# Fitting a minibinder to the UNC-10 C2 domain

The C2 domain of the Rab-3-interacting molecule UNC-10, from Caenorhabditis elegans, offers a β-sheet surface where hydrophobic side chains lie among lysines and glutamines. A binder has to cover the greasy patches without stranding the polar groups beside them.

Target sequence: VLGEIQIALMAGRSGIDVEIIKAKNLVVKPGVKVCPAPYVKVYLMEGKQCIAKAKTNAATKTTSPLFQQHLIFNDSPKKKTLQVTVLGDYGRMERKVFMGISQIRLEDLELGSQPLIGWY

The binder has 67 residues, folded into a short strand and three helices.

Starting sequence: GNFFIFFGDMTLKEARKKAKEILKQRKKEGKFTKADKEIEKALEKGSDEDWDVQMDINMLLLEAAEQ

This is the structural model for those sequences.
């Protein structure tokens, strides 16, 4: 079973609202006794160029985190892609870990004031 | 398209190493571009916490997954 992330997308005059809602089925290595605190970094891309970036605060230490955090970009969704990276923070001088990546092509979506909610 | 690539619990150091392996494979296949060379330089000197280094790693991993 692969991990998934639930995201709500909206767009309007003020830009793009990316709500990172929650994730599920995140995986840790065998033998890990306390899972990391997940957090999400989002890059707003136009082609291969990053034009904006934002991140969530870390969630509680779980493989099914709840974020409910809005990331706002003051940009049009036209010709844009979101790169969504899930990272894990083990805390206190511990290494951050790379848990997964998602890519969302915004130009393929009809975004407006009504949230478009999906699993990725 | 839209997809999620899940790697499990991988350190940023391991992710950087995988990204370098992708670039090495591009050299073998004759697909190594000028842009790839700039990314390679960034991966050599940037820290694990560098947003630009992480973006470069993401891009390489996503492109590899689409093949």
């Amino acid at each position: 079973v692969l991990g998934e992330i639930q995201i709500a997308l909206m767009a309007g005059r003020s830009g793009i609202d990316v709500e990172i809602i929650k994730a599920k089925n995140l995986v840790v290595k065998p033998g890990v006794k306390v899972c990391p605190a997940p957090y999400v970094k989002v890059y707003l891309m136009e082609g291969k160029q990053c034009i904006a970036k934002a991140k969530t605060n870390a969630a509680t230490k779980t493989t099914s985190p709840l974020f409910q955090q809005h990331l706002i970009f003051n940009d049009s969704p036209k010709k844009k892609t979101l790169q969504v990276t899930v990272l894990g923070d083990y805390g206190r001088m511990e290494r951050k870990v790379f848990m997964g990546i998602s890519q969302i092509r915004l130009e393929d979506l009809e975004l407006g004031s009504q949230p478009l909610i999906g699993w990725y | 398209g839209n997809f999620f690539i899940f790697f499990g619990d991988m350190t940023l150091k391991e992710a950087r190493k995988k990204a370098k392996e992708i670039l090495k494979q591009r050299k073998k296949e004759g697909k190594f571009t000028k842009a790839d060379k700039e990314i390679e330089k960034a991966l050599e000197k940037g820290s694990d916490e560098d947003w630009d280094v992480q973006m470069d790693i993401n891009m390489l991993l996503l492109e590899a997954a689409e093949q």

Every structure here is a model, and every verdict on binding comes from a calculation on that model, with nothing measured. Residues belong to the binder unless marked as the target's.

## N58Y

N58, in helix 3, hydrogen-bonds to target T85 and rests against target I101. Predicted affinity following N58Y turns out lower. The variant cannot be placed reliably, perhaps because tyrosine is too large for this partly polar site.

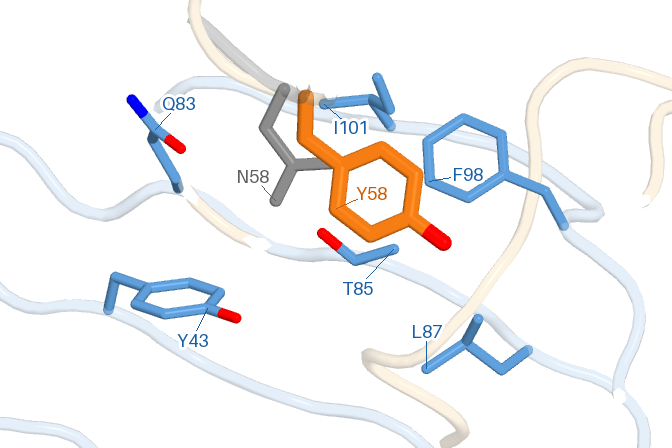
N58Y overlaid on the earlier pose near target T85 and I101, with the old side chain gray, the new one orange and target residues blue. In every panel, a dashed line is a polar contact in that particular model; the discussion ignores those that don't recur across predictions.

## M10Q/L12F

Loop residue M10 shares a backbone hydrogen bond with target F98, and L12, in helix 1, touches target K96 and F98. The takeaway is that modelled binding deteriorates. No dependable pose emerges, and neither substitution can be singled out.

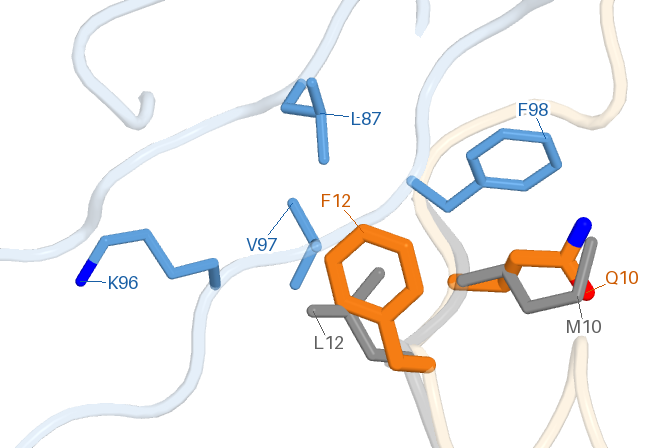
M10Q/L12F beside target K96, V97 and F98.

## D9M/N58Y

Loop residue D9 contacts target V28, K29 and V97 and hydrogen-bonds to target Y90, while N58 bonds to target T85. Of the working design and this variant, the better predicted binder is the working design. The variant's placement is uncertain. N58Y is unfavorable by itself, so little can be learned about D9M.

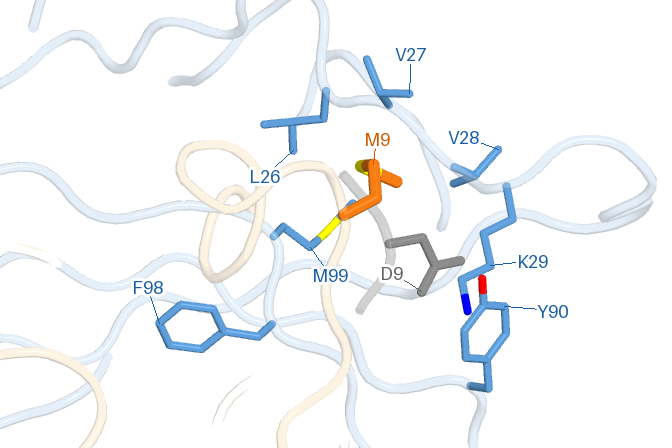
D9M overlaid on the earlier pose near target V28, K29 and Y90.

## Q54Y/L62A

In helix 3, Q54 hydrogen-bonds to target K41 and Y43, and L62 lies against target Q83, I101 and Q103. Computed affinity comes out lower, with no trustworthy pose. Crowding at position 54 or lost packing at 62 could be responsible.

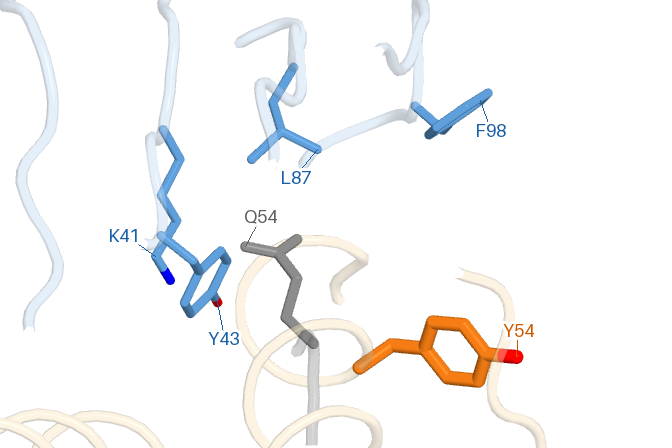
Q54Y among target K41, Y43, L87 and F98.

## E44K

E44, in helix 2, has no lasting contact with the target. The takeaway for this charge reversal is that predicted binding holds steady. K44 finds no partner either, which probably explains why the charge matters so little.

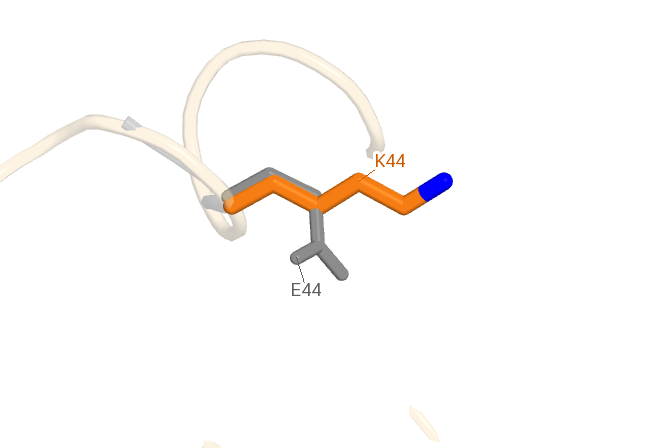
E44K, with no target residue near enough to draw.

## F3Y/D9G/Q54T

Strand residue F3 makes a backbone hydrogen bond to target S102, D9 bonds to target Y90, and Q54 to target K41 and Y43. Between variant and working design, neither is the better predicted binder.

Y3 keeps its bond, T54 touches target F98, and the backbones of G8 and G9 pair with target K29 and F98, respectively. These gains may offset the lost side-chain bonds. The starting sequence remains the working design.

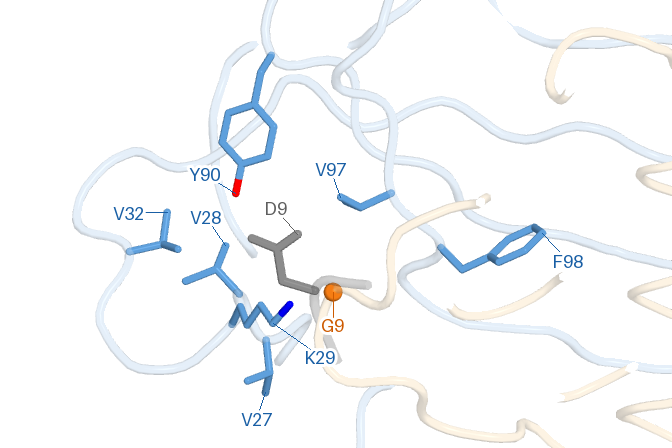
D9G near target K29, Y90 and F98.

## F4R

F4, in the strand, nestles against target G3, I5, G100, I101 and S102. Predicted affinity following F4R turns out higher, and the variant becomes the working design.

R4 only grazes target I101, while N58 gains a hydrogen bond to target Q83 and E66 loses one to target Q103. Arginine might suit the acidic target E4, but this model's contacts do not explain the gain.

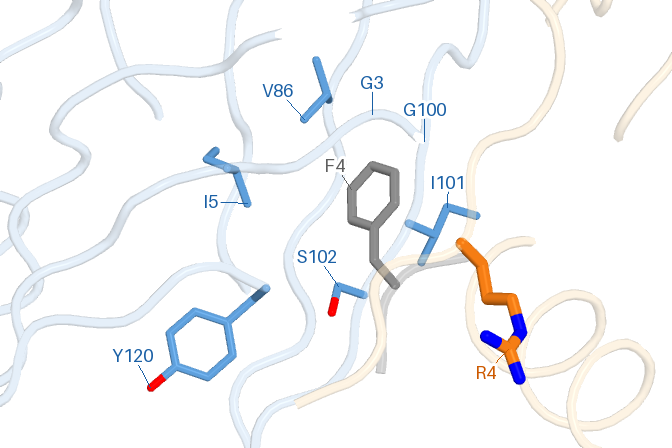
F4R with target G3, I101, S102 and Y120.

## F6L/F7L/M59I

Strand residue F6 now brushes target M99, G100 and I101, and loop residue F7 skims target V27 and F98. M59, in helix 3, touches target K48. The upshot is that modelled binding stays level, so the substitutions are dropped. L6 meets target L2 and V27, L7 meets target F98 and I101, and I59 keeps the lysine contact, suggesting that aliphatic side chains suffice here.

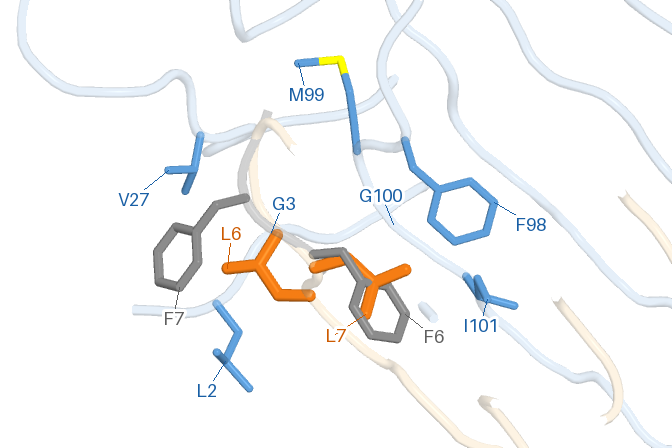
F6L/F7L beside target L2, V27, F98 and I101.

## I5V

I5, in the strand, makes only glancing contact with target G100. Neither the variant nor the working design is predicted to bind better. V5 pairs with the backbone of target I101, an interaction that needs no particular side chain, and both β-branched residues suit a strand.

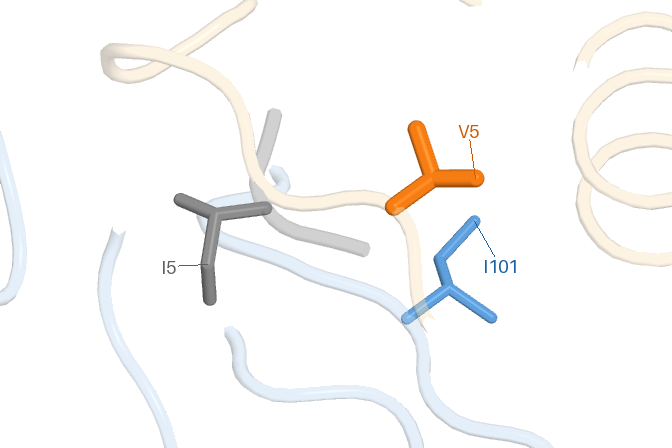
I5V near target I101, with the old binder overlaid on the new pose.

## F3R/I5V/M55R

F3 and I5 lightly touch the target strand from G100 to S102, while M55, in helix 3, covers target Y43, M45 and C50. Computed affinity is essentially unchanged.

R3 and V5 form backbone bonds with target Q103 and I101, and R55 keeps methionine's partners. D52 loses its salt bridge to target K53, so gains and losses may cancel.

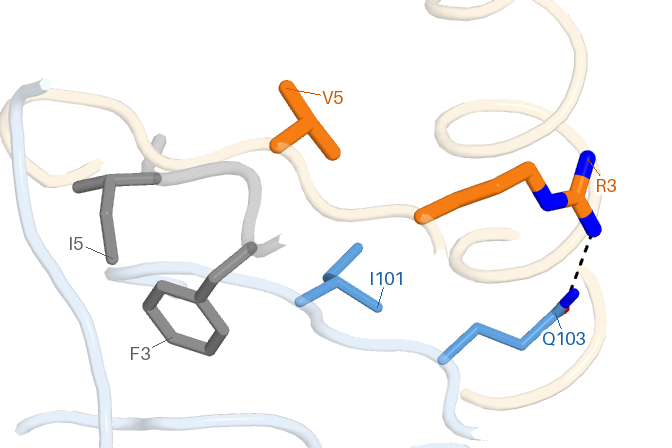
F3R/I5V near target I101 and Q103, with the old binder overlaid on the new pose.

## F3Y/F7L

F3 grazes target I101 and S102, as F7 does target V27 and F98. The takeaway is that predicted binding holds steady. Y3 pairs with the backbone of target Q103 and L7 settles on target F98 and I101, without evident benefit.

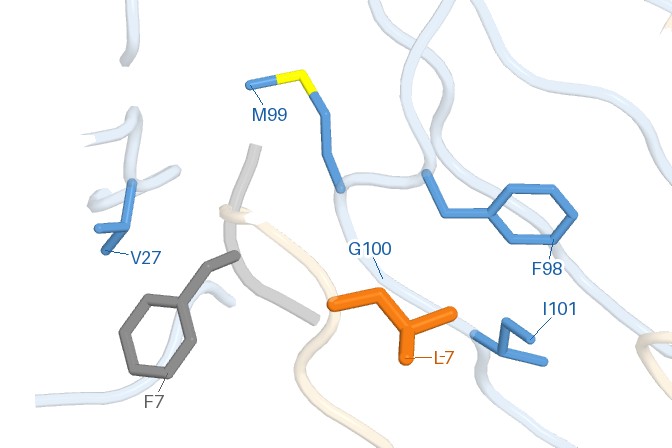
F7L near target V27, F98 and I101.

## M10L/L62A

M10 bonds to the backbone of target F98, and L62 spans target Q83, I101 and Q103. The better modelled binder is the working design, which still carries only F4R.

L10 preserves the backbone bond, but A62 reaches only target Q103, and the D52 salt bridge disappears. Lost leucine packing is a plausible cause, although M10L may contribute.

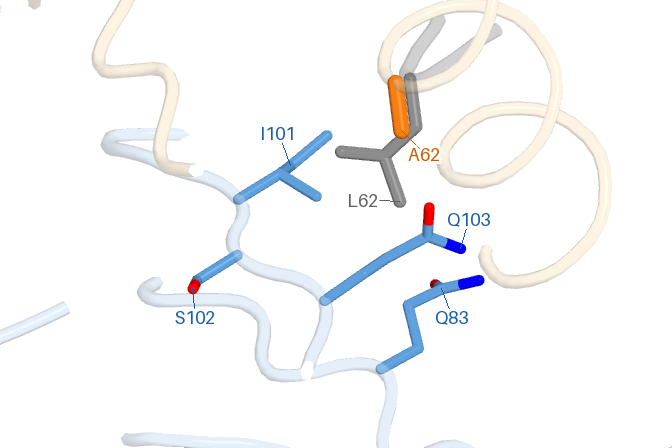
L62A facing target Q83, I101 and Q103.

## D9G/M59I

D9 now leans on target K29, and M59 on target K48. Predicted affinity turns out higher, and both substitutions are carried forward.

G9 makes only light contacts and I59 keeps the lysine, but G8 gains a backbone bond to target K29, F7 reaches target I101, and N2 meets target Y120. Glycine may let the loop settle closer. Each substitution has also appeared in a neutral variant, so neither earns sole credit.

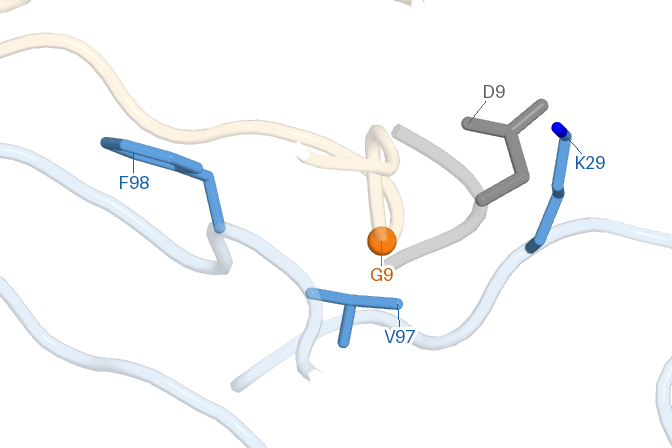
D9G beside target K29, V97 and F98.

## F7L

F7 now lies along target F98 through I101, with a backbone bond to target M99. The upshot is that computed binding stays about the same, and the working design stands. L7 retains target F98 and I101, which may be the contacts that matter most.

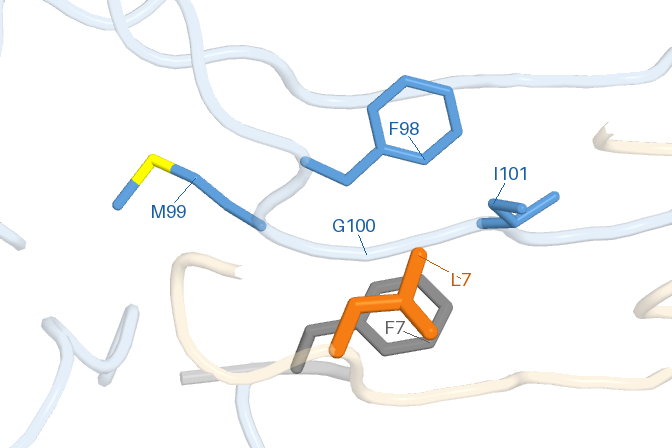
F7L against target F98, M99, G100 and I101.

## G1S/I5V/E66Q

Terminal G1 skims target Q103, R105 and D108, and I5 pairs with target I101. E66, in helix 3, hydrogen-bonds to target Q103 and forms a salt bridge with target R105. Neither variant nor working design leads in predicted binding.

S1 and V5 behave like their predecessors. Q66 loses both bonds, which suggests that they are dispensable or offset by a new R4 bond to the backbone of target Y120.

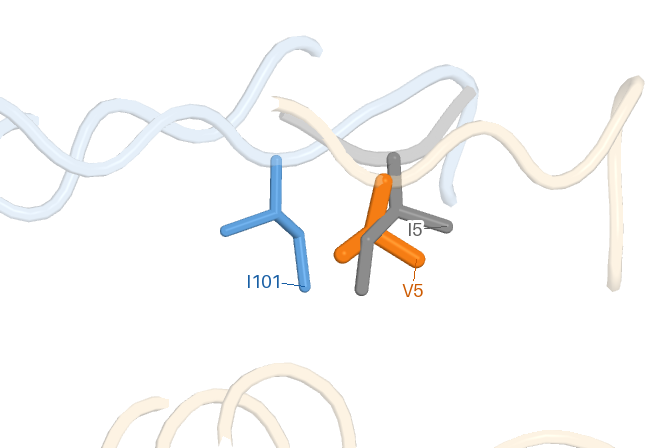
I5V next to target I101.

## F7L/K37E/L61F

F7 covers target F98 through I101, K37 in helix 2 has no regular target partner, and L61 in helix 3 touches target I101. Modelled affinity comes out higher, and all three substitutions join the working design.

L7 contacts target F98, G100 and I101, F61 stays on target I101, and E37 remains free. As F7L alone is neutral, the gain probably involves the other two, through broader aromatic packing or a charge better suited to this lysine-rich target.

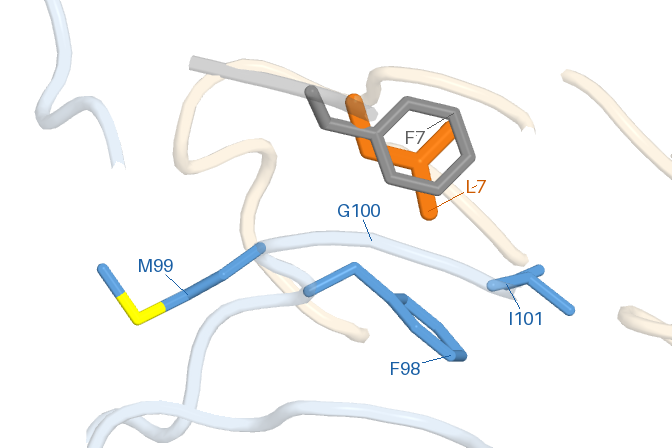
F7L alongside target F98, G100 and I101.

## F3Y/G8D/A42I

F3 and loop residue G8 make backbone bonds to target Q103 and K29, respectively, while A42, in helix 2, has no persistent target contact. The takeaway is that predicted binding improves, and all three are kept.

Both bonds persist and I42 stays off the interface, so the contacts leave the gain unexplained. Attraction between D8 and target lysines is one possibility.

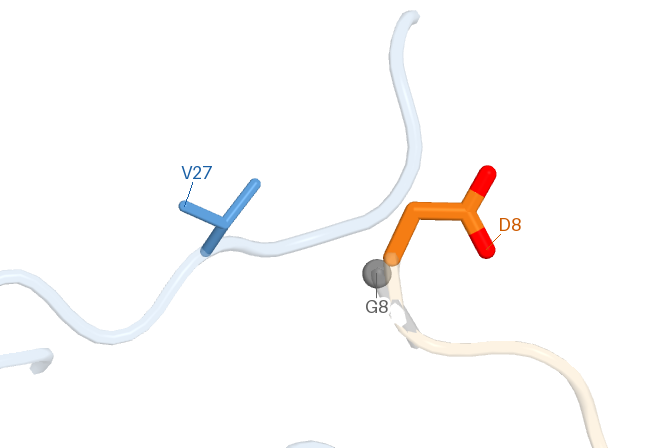
G8D near target V27.

## R4Q/E49I/N58T

R4 now forms a salt bridge with target E4 and bonds to the backbone of target Y120. Loop residue E49 pairs with target K96, and N58 hydrogen-bonds to target Q83 and T85. Predicted affinity turns out far lower, and the variant is discarded.

No reliable pose is found. Removing two salt bridges while shortening a hydrogen-bonding side chain probably costs too much, though the individual shares are unknown.

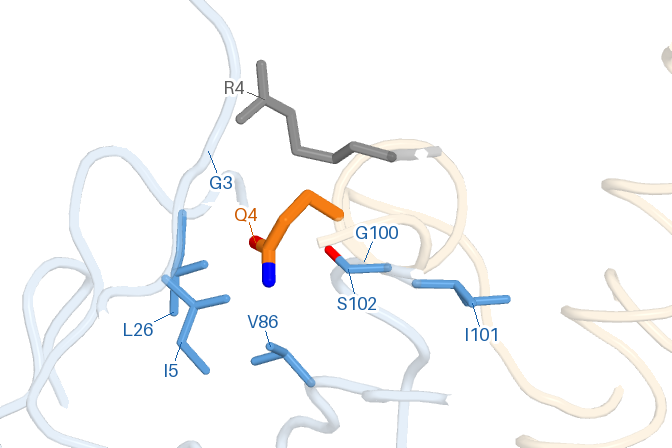
R4Q overlaid on the earlier pose near target G3, I101 and S102.

## The final design and what the target asks for

The best design carries F3Y/F4R/F7L/G8D/D9G/K37E/A42I/M59I/L61F. It is predicted to bind far better than the start, with a confidently modelled interface.

Final sequence: GNYRIFLDGMTLKEARKKAKEILKQRKKEGKFTKADEEIEKILEKGSDEDWDVQMDINILFLEAAEQ

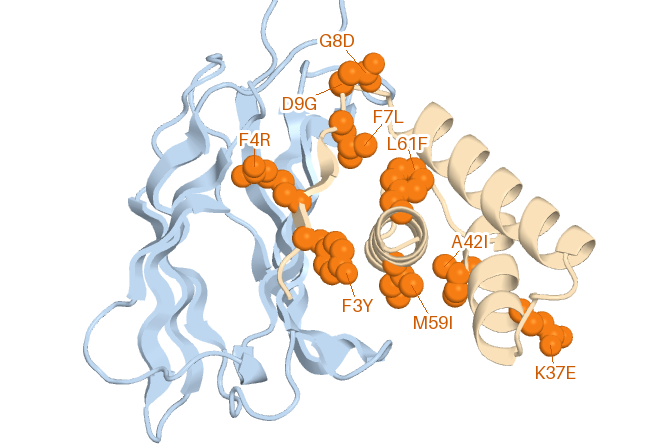
The final complex, with the target pale blue, the binder pale orange and the side chains that differ from the start as orange spheres.

The predictions favor a strand and loop that grip through their backbone: positions 3 and 5 pair with target Q103 and I101, and positions 8 to 10 with target K29 and F98. Positions 3 and 5 tolerate the alternatives tried, and glycine fits at 9. Arginine at 4 is the only substitution shown to raise predicted affinity by itself, and it ends up against target E4 and Y120.

They also favor hydrophobic cover for target F98 and I101, supplied by L7, L12, F61 and L62, with the compact amide of N58 reaching target Q83 and T85. W51, which is never varied, joins M55 on target Y43. Around this core, acidic E14, E49 and E63 meet target K29, K96 and K48.

The clearest thing to avoid is tyrosine at 58. Alanine at 62, M10Q/L12F and especially R4Q/E49I/N58T also accompany weaker predicted binding, though that evidence comes only from combined substitutions.